Designing a two-helix minibinder against a hydrogenase maturation factor

The target is a hydrogenase maturation factor from the Terrabacteria group, and the chain used here may be only one domain of it. Proteins of this family help assemble the metal centre of hydrogenases. No laboratory measurement stands behind this page: the structures and the binding effects are all computational predictions.

Target sequence: MCLGIPARIISERNDNDMAQVDILGVTRWVSLHMVPNAKVGDHVLVHAGFALEVISEEFARETLDLLREGGLIEDEAGELQAEPAS

The site combines several surfaces. The loop C2, L3 and G4 runs through its middle. On one side is a helix with F59, T63, L66 and E69; on the other are strand residues L45, H47, F50, L52 and E53, with H33 and M34 on a nearby loop. Most of this is greasy, with acidic E53 and E69 as charged spots.

The binder is a 66-residue minibinder. Its helix 1 faces the target helix, the C2-G4 loop and E53, while its helix 2 covers H33, M34, F50, L52 and the other face of the loop.

Starting binder sequence: SKEILDRLIRYVEYLMRRVKKLIKQLEAKRAAGDASDMDEMILAILRRWYKDKERYRDEFEAKRDQ

Computed backbone of the complex, before any changes:
Amino acid sequence: MCLGIPARIISERNDNDMAQVDILGVTRWVSLHMVPNAKVGDHVLVHAGFALEVISEEFARETLDLLREGGLIEDEAGELQAEPAS
Amino acid sequence: SKEILDRLIRYVEYLMRRVKKLIKQLEAKRAAGDASDMDEMILAILRRWYKDKERYRDEFEAKRDQ
Repeated sequence: MCLGIPARIISERNDNDMAQVDILGVTRWVSLHMVPNAKVGDHVLVHAGFALEVISEEFARETLDLLREGGLIEDEAGELQAEPAS
Repeated sequence: SKEILDRLIRYVEYLMRRVKKLIKQLEAKRAAGDASDMDEMILAILRRWYKDKERYRDEFEAKRDQ
């Protein structure tokens, strides 16, 4: 996703700084290289397989709502209808 | 709608500010001789992503103004 997508860290990082995150109900491996202080339960912005920044739960929720309303979530997950508000 | 497009534009501008900050942090690390190969790869990714965000912002603005 070109706009960065909120995710929640659901596993401890491994020896390669990789951890599992939950993105829209799908588990993905991402690198925590850029966020060395991130912990299980934290929300992060993800792009290109990297967590770029720790964000608040509120910001994550608001951002996901915006992406859904804008019709952009379908491009990443293929689970939502592509009818953005006009 | 115009409201949703305005919110998307603000989000893209937020992302551009945060990405620019990360790019500057990595550039400083490189200048100090401390950048790893991973840091260099991430820097290239962030620079491309910043340009993509400029395009998205322009496209959202064009749609809003139609």

The first candidate carries R18W + M38Y + Y56M. In the starting design, R18 on helix 1 forms a salt bridge with target E53, M38 on helix 2 rests on H33 and F50, and Y56, further along helix 2, covers C2 and L3. Bearing the R18W + M38Y + Y56M substitutions, the binder is predicted to bind the target less strongly. W18 now hydrogen-bonds to the backbone of L52 and lies against L52 and E53, Y38 keeps only H33, and M56 still covers C2 and L3 and adds M1. Losing the charge pairing with E53 may contribute, but the three mutations can't be separated. The starting design stays the working design.

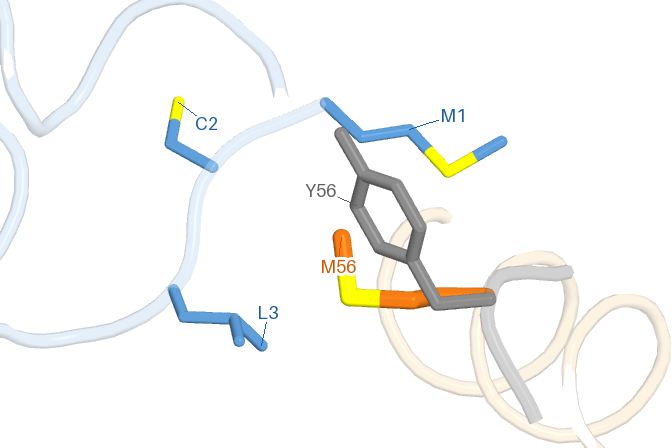
Close-up of Y56M, with target residues M1, C2 and L3; the old side chain is gray, the new one orange and the target's residues blue. In every panel, a dashed line is a polar contact in that particular model; the description keeps to bonds found in a majority of the models.

The next candidate is L8M + I42S. L8 on helix 1 sits against target L66 and L72, and I42 on helix 2 fills the space between H33, M34 and F50. The L8M + I42S variant's predicted engagement with the target likely fades. M8 keeps both leucines, while S42 holds only M34. A small polar serine probably suits this greasy patch poorly, though L8M may also play a part. Neither mutation is kept.

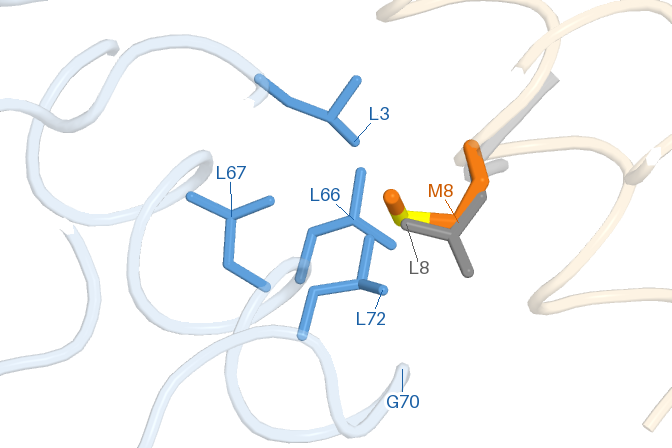
Close-up of L8M, with target residues L3, L66, L67, G70 and L72.

L22I + I45V follows. L22 on helix 1 makes only slight contact with target M34 and L52, and I45 on helix 2 lies against F50. In silico, L22I + I45V should lower affinity for the target by a large margin. I22 touches the same residues as lightly as before, but V45 loses F50 and only grazes A48. The shorter valine perhaps can't reach F50, although that alone hardly explains so large a drop. The working design is unchanged.

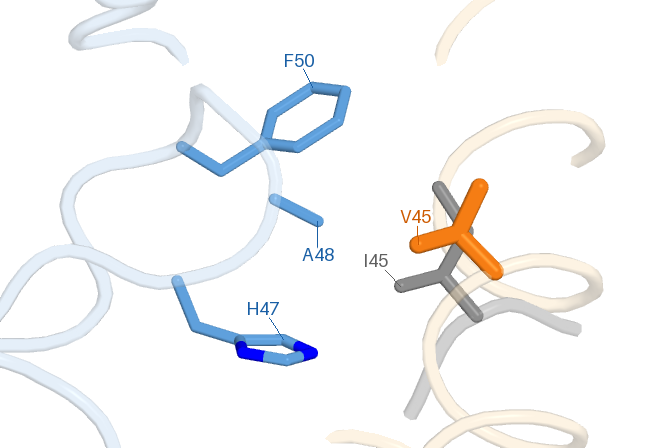
Close-up of I45V, with target residues H47, A48 and F50.

Another candidate combines S1T + Y14F + I42W. S1 pairs backbone to backbone with target S86, Y14 on helix 1 hydrogen-bonds to E53 and stacks on F59, and I42 is the residue set among H33, M34 and F50. What the S1T + Y14F + I42W variant does to predicted binding, relative to the working design, is reduce it. T1 has no steady contact, F14 keeps F59 but not the E53 hydrogen bond, and W42 keeps all its neighbours and gains a hydrogen bond to H33. The richer contacts at W42 don't make up for the rest, perhaps because its bulk disturbs the surroundings: W49 loses its hydrogen bond to the backbone of C2. All three mutations are dropped.

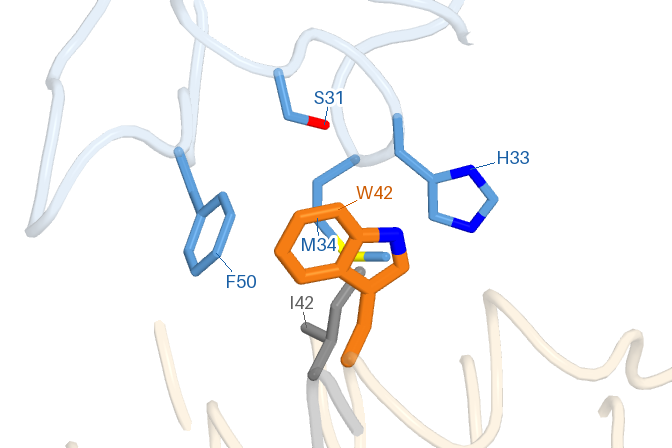
Close-up of I42W, with target residues S31, H33, M34 and F50.

R7K + L46S + K53R comes next. On helix 1, R7 pairs with target E69 and lies over L66; on helix 2, L46 covers L52, and K53 hydrogen-bonds to the backbone of C2 and rests on L3. The binder bearing R7K + L46S + K53R is predicted to engage the target far less tightly than the working design does. K7 keeps L66 but loses the salt bridge, S46 only brushes H47, and R53 keeps its hydrogen bond while moving from L3 to C2. Serine's small, polar side chain is a likely weak point beside greasy L52, but the other two changes may matter too. The working design carries on as it was.

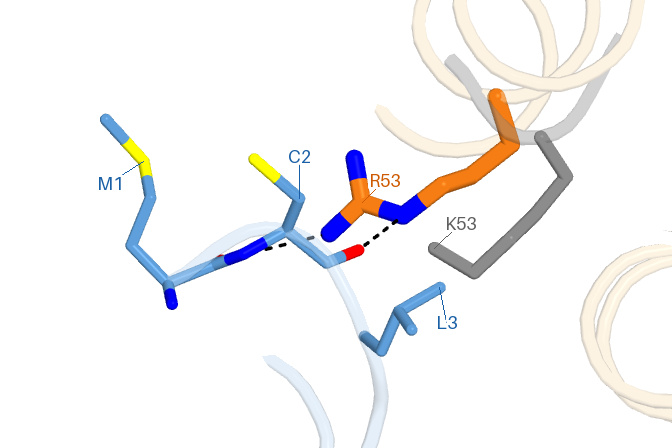
Close-up of K53R, with target residues M1, C2 and L3.

In Y14F + D39L, Y14 is again the residue bound to E53 and F59, and D39 on helix 2 hydrogen-bonds to target H33. Bearing the Y14F + D39L substitutions, the binder is predicted to bind the target much less strongly. F14 retains F59 without the hydrogen bond, and L39 has no steady contact at all. The loss of two polar contacts at once is a plausible reason, with no way to apportion it. Both mutations are set aside.

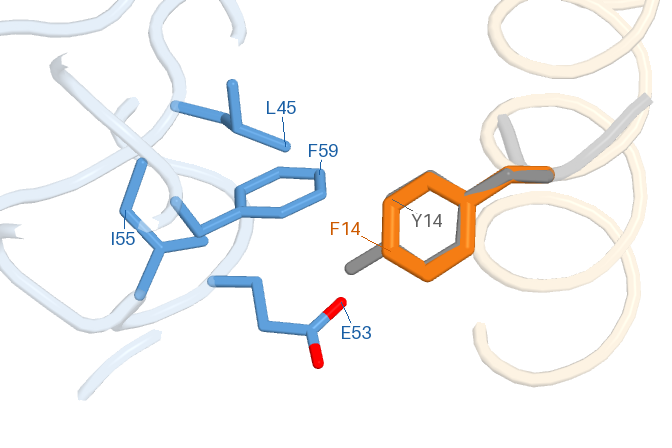
Close-up of Y14F, with target residues L45, E53, I55 and F59.

Y14F appears again beside R7E. The arginine at 7 forms the salt bridge with target E69, and Y14 has the same contacts as before. The R7E + Y14F variant's predicted engagement with the target likely fades. E7 still lies over L66 but now sits close to E69, and F14 again keeps only F59. Two like charges side by side should repel, which probably accounts for part of the loss. The working design is retained.

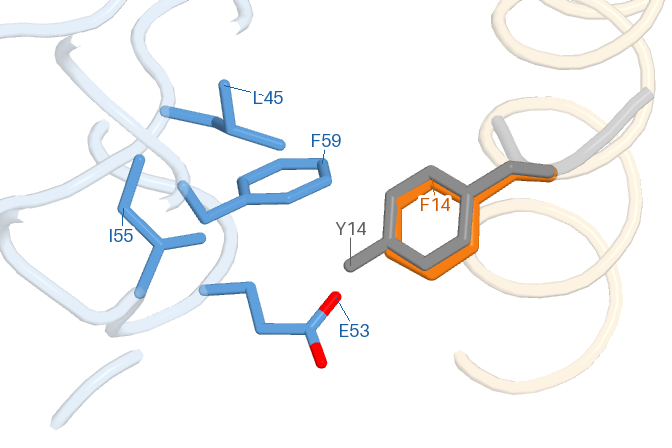
Close-up of Y14F, with target residues L45, E53, I55 and F59.

The candidate L8T + I42T + K53E changes three positions already introduced: L8 against target L66 and L72, I42 among H33, M34 and F50, and K53 at C2 and L3. In silico, L8T + I42T + K53E should lower affinity for the target. T8 hardly meets its two leucines, T42 keeps only M34, and E53 of the binder loses the hydrogen bond and makes only faint contact with C2 and L3. Shorter, more polar side chains likely cover the greasy surface less well. None of the three is carried forward.

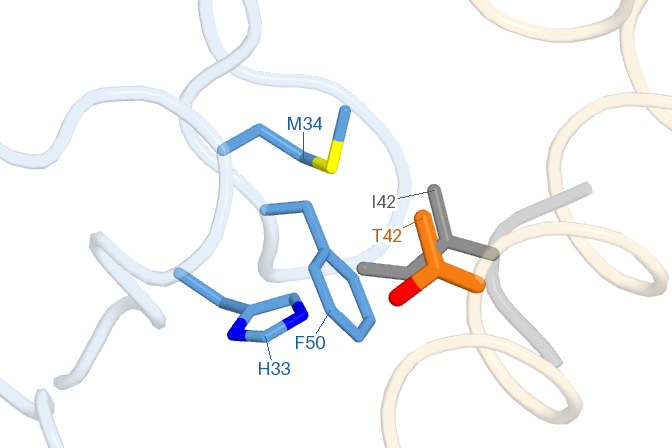
Close-up of I42T, with target residues H33, M34 and F50.

Q25M is a single mutation on helix 1, at a residue with no steady target contact. What the Q25M variant does to predicted binding, relative to the working design, is essentially nothing. M25 comes only lightly near M34, probably too little to matter. Q25 stays.

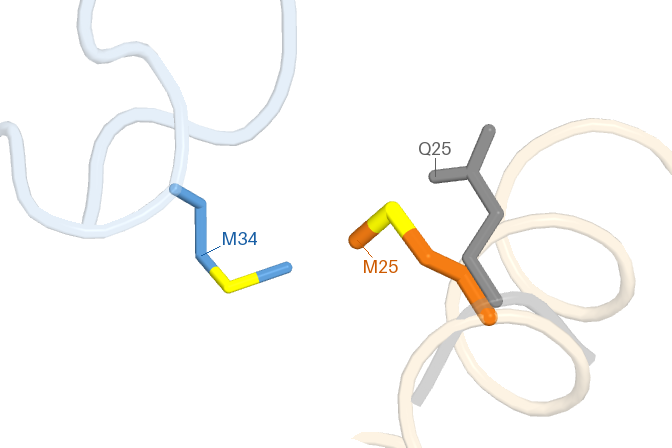
Close-up of Q25M, with target residue M34.

Y14H + L15N + I45M replaces two neighbours on helix 1 and one residue on helix 2. Y14 holds target E53 and F59, L15 rests on L3, and I45 on F50. The binder bearing Y14H + L15N + I45M is predicted to engage the target more tightly than the working design does. H14 keeps both the hydrogen bond to E53 and the contact with F59, N15 trades L3 for a hydrogen bond to the backbone of G4, and M45 stays on F50. Nearby, Y11 gains L45 and L67, and V12 gains L3, while R18 loses its salt bridge with E53. The new polar contact at G4 may help, but the mutations are not tested apart. All three are carried forward.

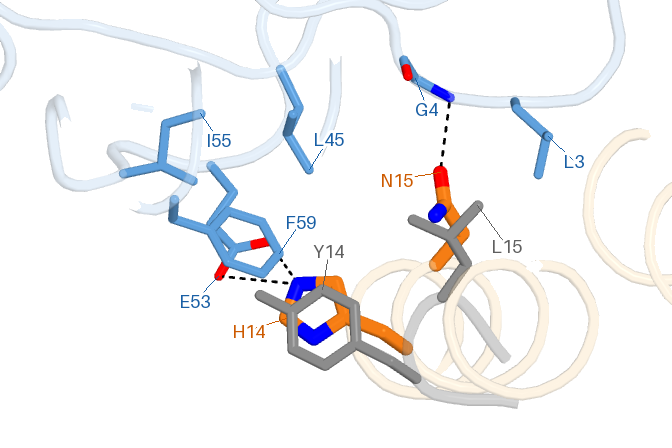
Close-up of Y14H and L15N, with target residues L3, G4, L45, E53, I55 and F59.

V12A then tests a residue on helix 1 that, in the new working design, lies against target L3. Bearing the V12A substitution, the binder is predicted to bind the target more strongly. A12 itself only skims L3, but N15 now covers L3, W49 reaches M34 and D52 reaches C2, at the cost of W49's hydrogen bond to H47. Valine's extra bulk may simply not be needed here. As the only change, V12A accounts for the predicted gain, and it joins the working design.

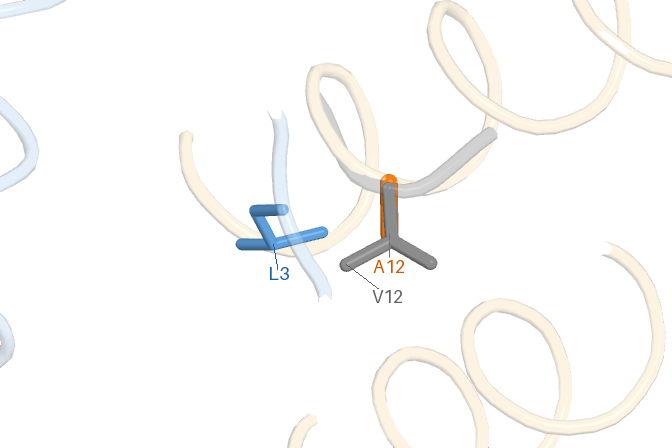
Close-up of V12A, with target residue L3.

E54Q alters a helix 2 residue that has no steady target contact. The E54Q variant's predicted engagement with the target likely remains steady. Q54 makes no steady contact either, which fits the result. E54 is kept.

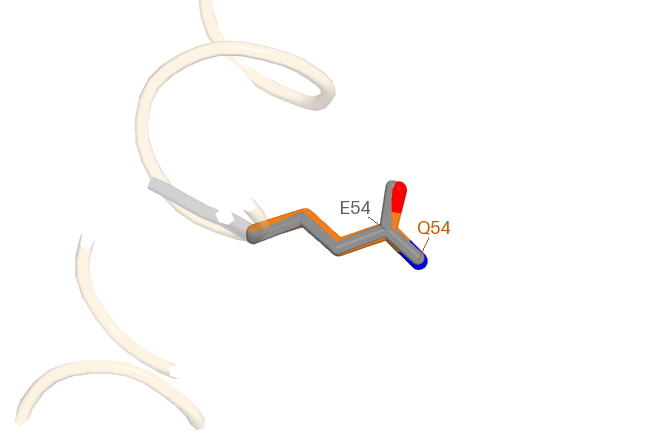
Close-up of E54Q; no target residue is close enough to be drawn.

R18V + K53L removes two positive charges. In the current working design, R18 hydrogen-bonds to the backbone of target L52 and lies against L52 and E53, while K53 hydrogen-bonds to the backbone of C2. In silico, R18V + K53L should raise affinity for the target. V18 keeps E53 alone, and L53 makes light contact with C2 and L3. Elsewhere Y11 gains G4, L22 gains L52 and L26 gains M34, while Y11 gives up L66. Shedding charge beside a mostly greasy surface may be favourable, though the two mutations can't be told apart. Both enter the working design.

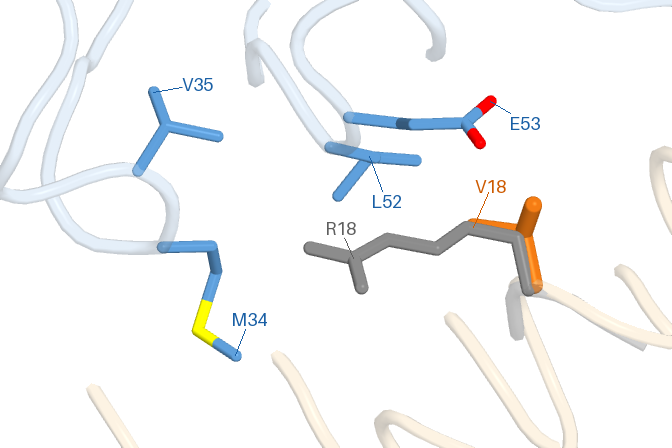
Close-up of R18V, with target residues M34, V35, L52 and E53.

N15H returns to position 15, where the asparagine hydrogen-bonds to the backbone of target G4. What the N15H variant does to predicted binding, relative to the working design, is reduce it greatly. H15 keeps that hydrogen bond and even adds contact with L3 and G4, so its own contacts don't explain the drop. Its larger ring may crowd the neighbours: Y11 loses G4 and L45, and H14 loses F59. N15 remains.

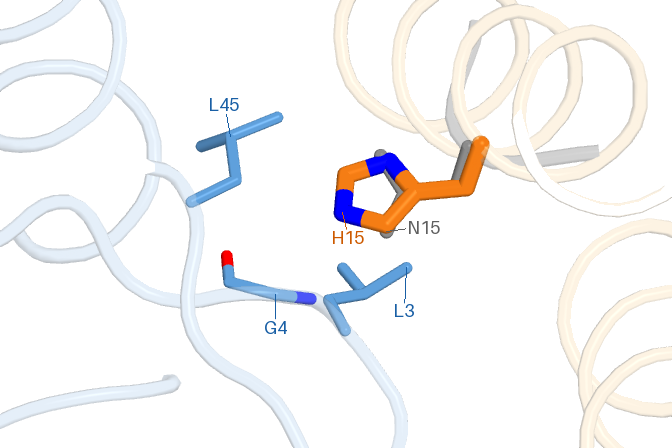
Close-up of N15H, with target residues L3, G4 and L45.

L8F + L26Y + M38N touches both helices. L8 lies on target L66 and L72, L26 near the end of helix 1 on M34, and M38 on H33 and F50. The binder bearing L8F + L26Y + M38N is predicted to engage the target less tightly than the working design does. F8 spreads over L3, L66, L67, G70 and L72, but Y26 meets H33 and M34 only weakly and N38 has no steady contact. Polar asparagine is probably a poor stand-in for methionine against F50, though the others may contribute. The working design is unaltered.

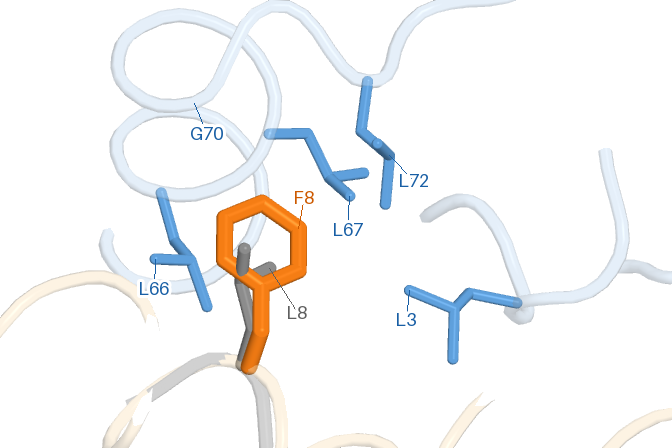
Close-up of L8F, with target residues L3, L66, L67, G70 and L72.

H14F isolates position 14, where the histidine hydrogen-bonds to target E53 and rests on F59. Bearing the H14F substitution, the binder is predicted to bind the target with unchanged strength. F14 keeps F59 and loses the hydrogen bond, while K21 picks up a salt bridge with E53 that may compensate. H14 stays in place.

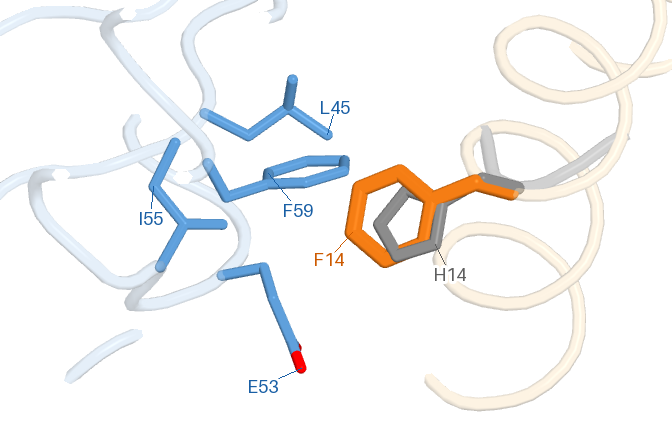
Close-up of H14F, with target residues L45, E53, I55 and F59.

I42V trims the isoleucine that sits among target H33, M34 and F50. The I42V variant's predicted engagement with the target likely remains steady. V42 lets go of H33 but holds M34 and F50, and its similar greasy character probably suffices. I42 is kept.

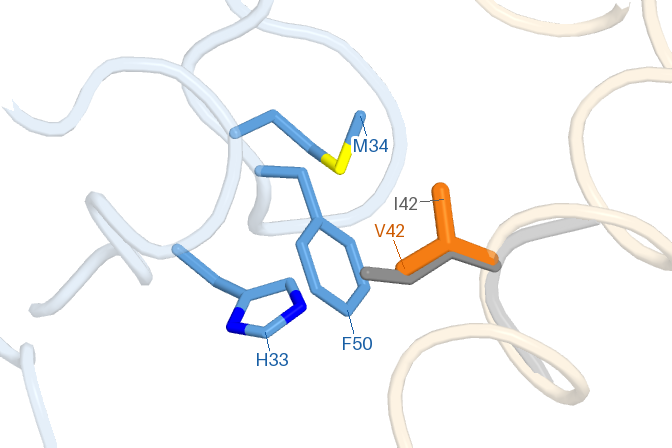
Close-up of I42V, with target residues H33, M34 and F50.

I4H + Y11T + N15Y reworks helix 1. I4 lies near target E69; Y11 covers L3, G4, L45, F59 and T63 and hydrogen-bonds to the backbone of G4; N15 also hydrogen-bonds to that backbone. In silico, I4H + Y11T + N15Y should lower affinity for the target. H4 adds L66 to E69, T11 is left with a faint contact to L66, and Y15 takes over L3, G4, L45 and F59. An aromatic ring at 15 perhaps can't fully replace the one lost at 11, but the mutations are not separated. None is adopted.

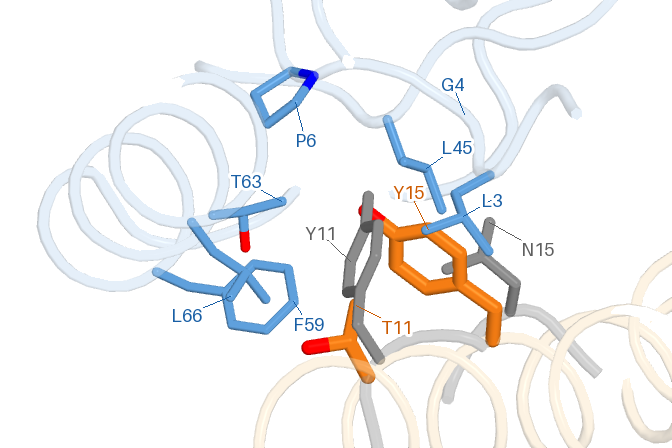
Close-up of Y11T and N15Y, with target residues L3, G4, P6, L45, F59, T63 and L66.

L22Q + I42A pairs the two helices: L22 rests on target M34 and L52, and I42 on H33, M34 and F50. What the L22Q + I42A variant does to predicted binding, relative to the working design, is essentially nothing. Q22 hydrogen-bonds to the backbone of M34 and L52 and stays against M34, while A42 keeps M34 and F50. The new hydrogen bonds may offset the contacts that L26 and L46 lose. Neither mutation is taken up.

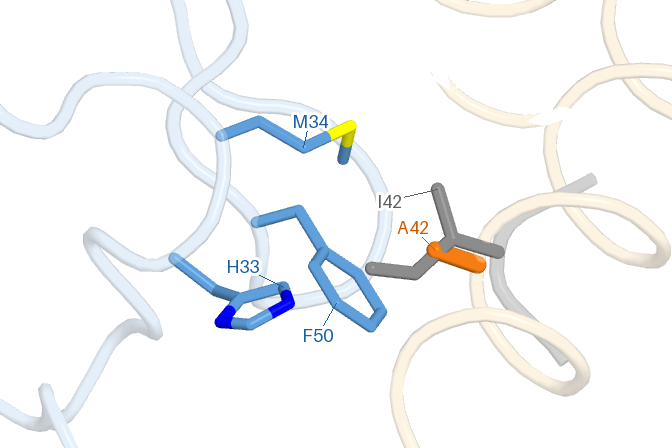
Close-up of I42A, with target residues H33, M34 and F50.

The best design overall is therefore the starting binder with V12A + Y14H + L15N + R18V + I45M + K53L. It is predicted to bind far more strongly than the starting design.

Final binder sequence: SKEILDRLIRYAEHNMRVVKKLIKQLEAKRAAGDASDMDEMILAMLRRWYKDLERYRDEFEAKRDQ

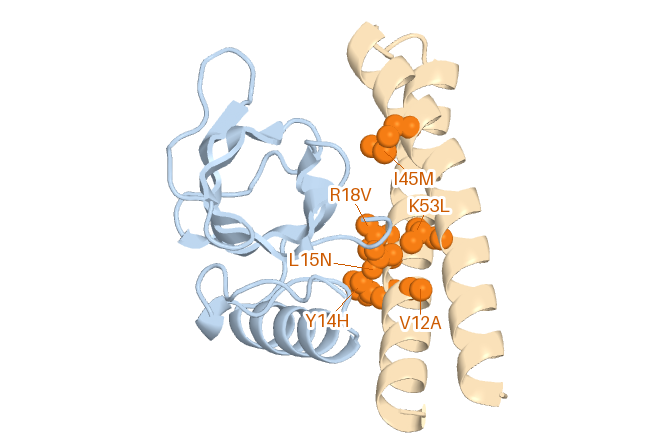
The whole final complex, target pale blue and binder pale orange, with the side chains that differ from the start shown as orange spheres.

What this target wants from a binder, as far as the predictions go, is a mostly greasy two-helix surface with a few well-placed polar groups. On helix 1, the predictions favor a large aromatic at 11 over the C2-G4 loop and F59, a small residue at 12, and asparagine at 15 beside G4. Histidine at 15 is strongly disfavored on its own; tyrosine there fares worse only in company. Position 14 seems to need an aromatic ring on F59 more than a hydrogen bond to E53, since H14F alone changes nothing. A leucine at 8 facing L66 and L72, and an arginine at 7 facing E69, look worth keeping, though every change to them is tested in combination.

On helix 2, position 42 should be greasy and of modest size: valine is tolerated, alanine appears so alongside L22Q, and serine, threonine and tryptophan occur only in weaker combinations. Methionine at 45 on F50, leucine at 46 on L52 and methionine at 38 on H33 and F50 fit the same pattern, with the same doubt. W49 and Y56 cover the C2-G4 loop; W49 is never varied, and Y56 only in a group. Valine at 18 and leucine at 53 belong to a favored pair, so positive charge seems unnecessary there. The things to avoid are negative charge near E69, small polar side chains against F50 or L52, and extra bulk at 15. Changes at residues that hardly meet the target, such as 25 and 54, are expected to bring little.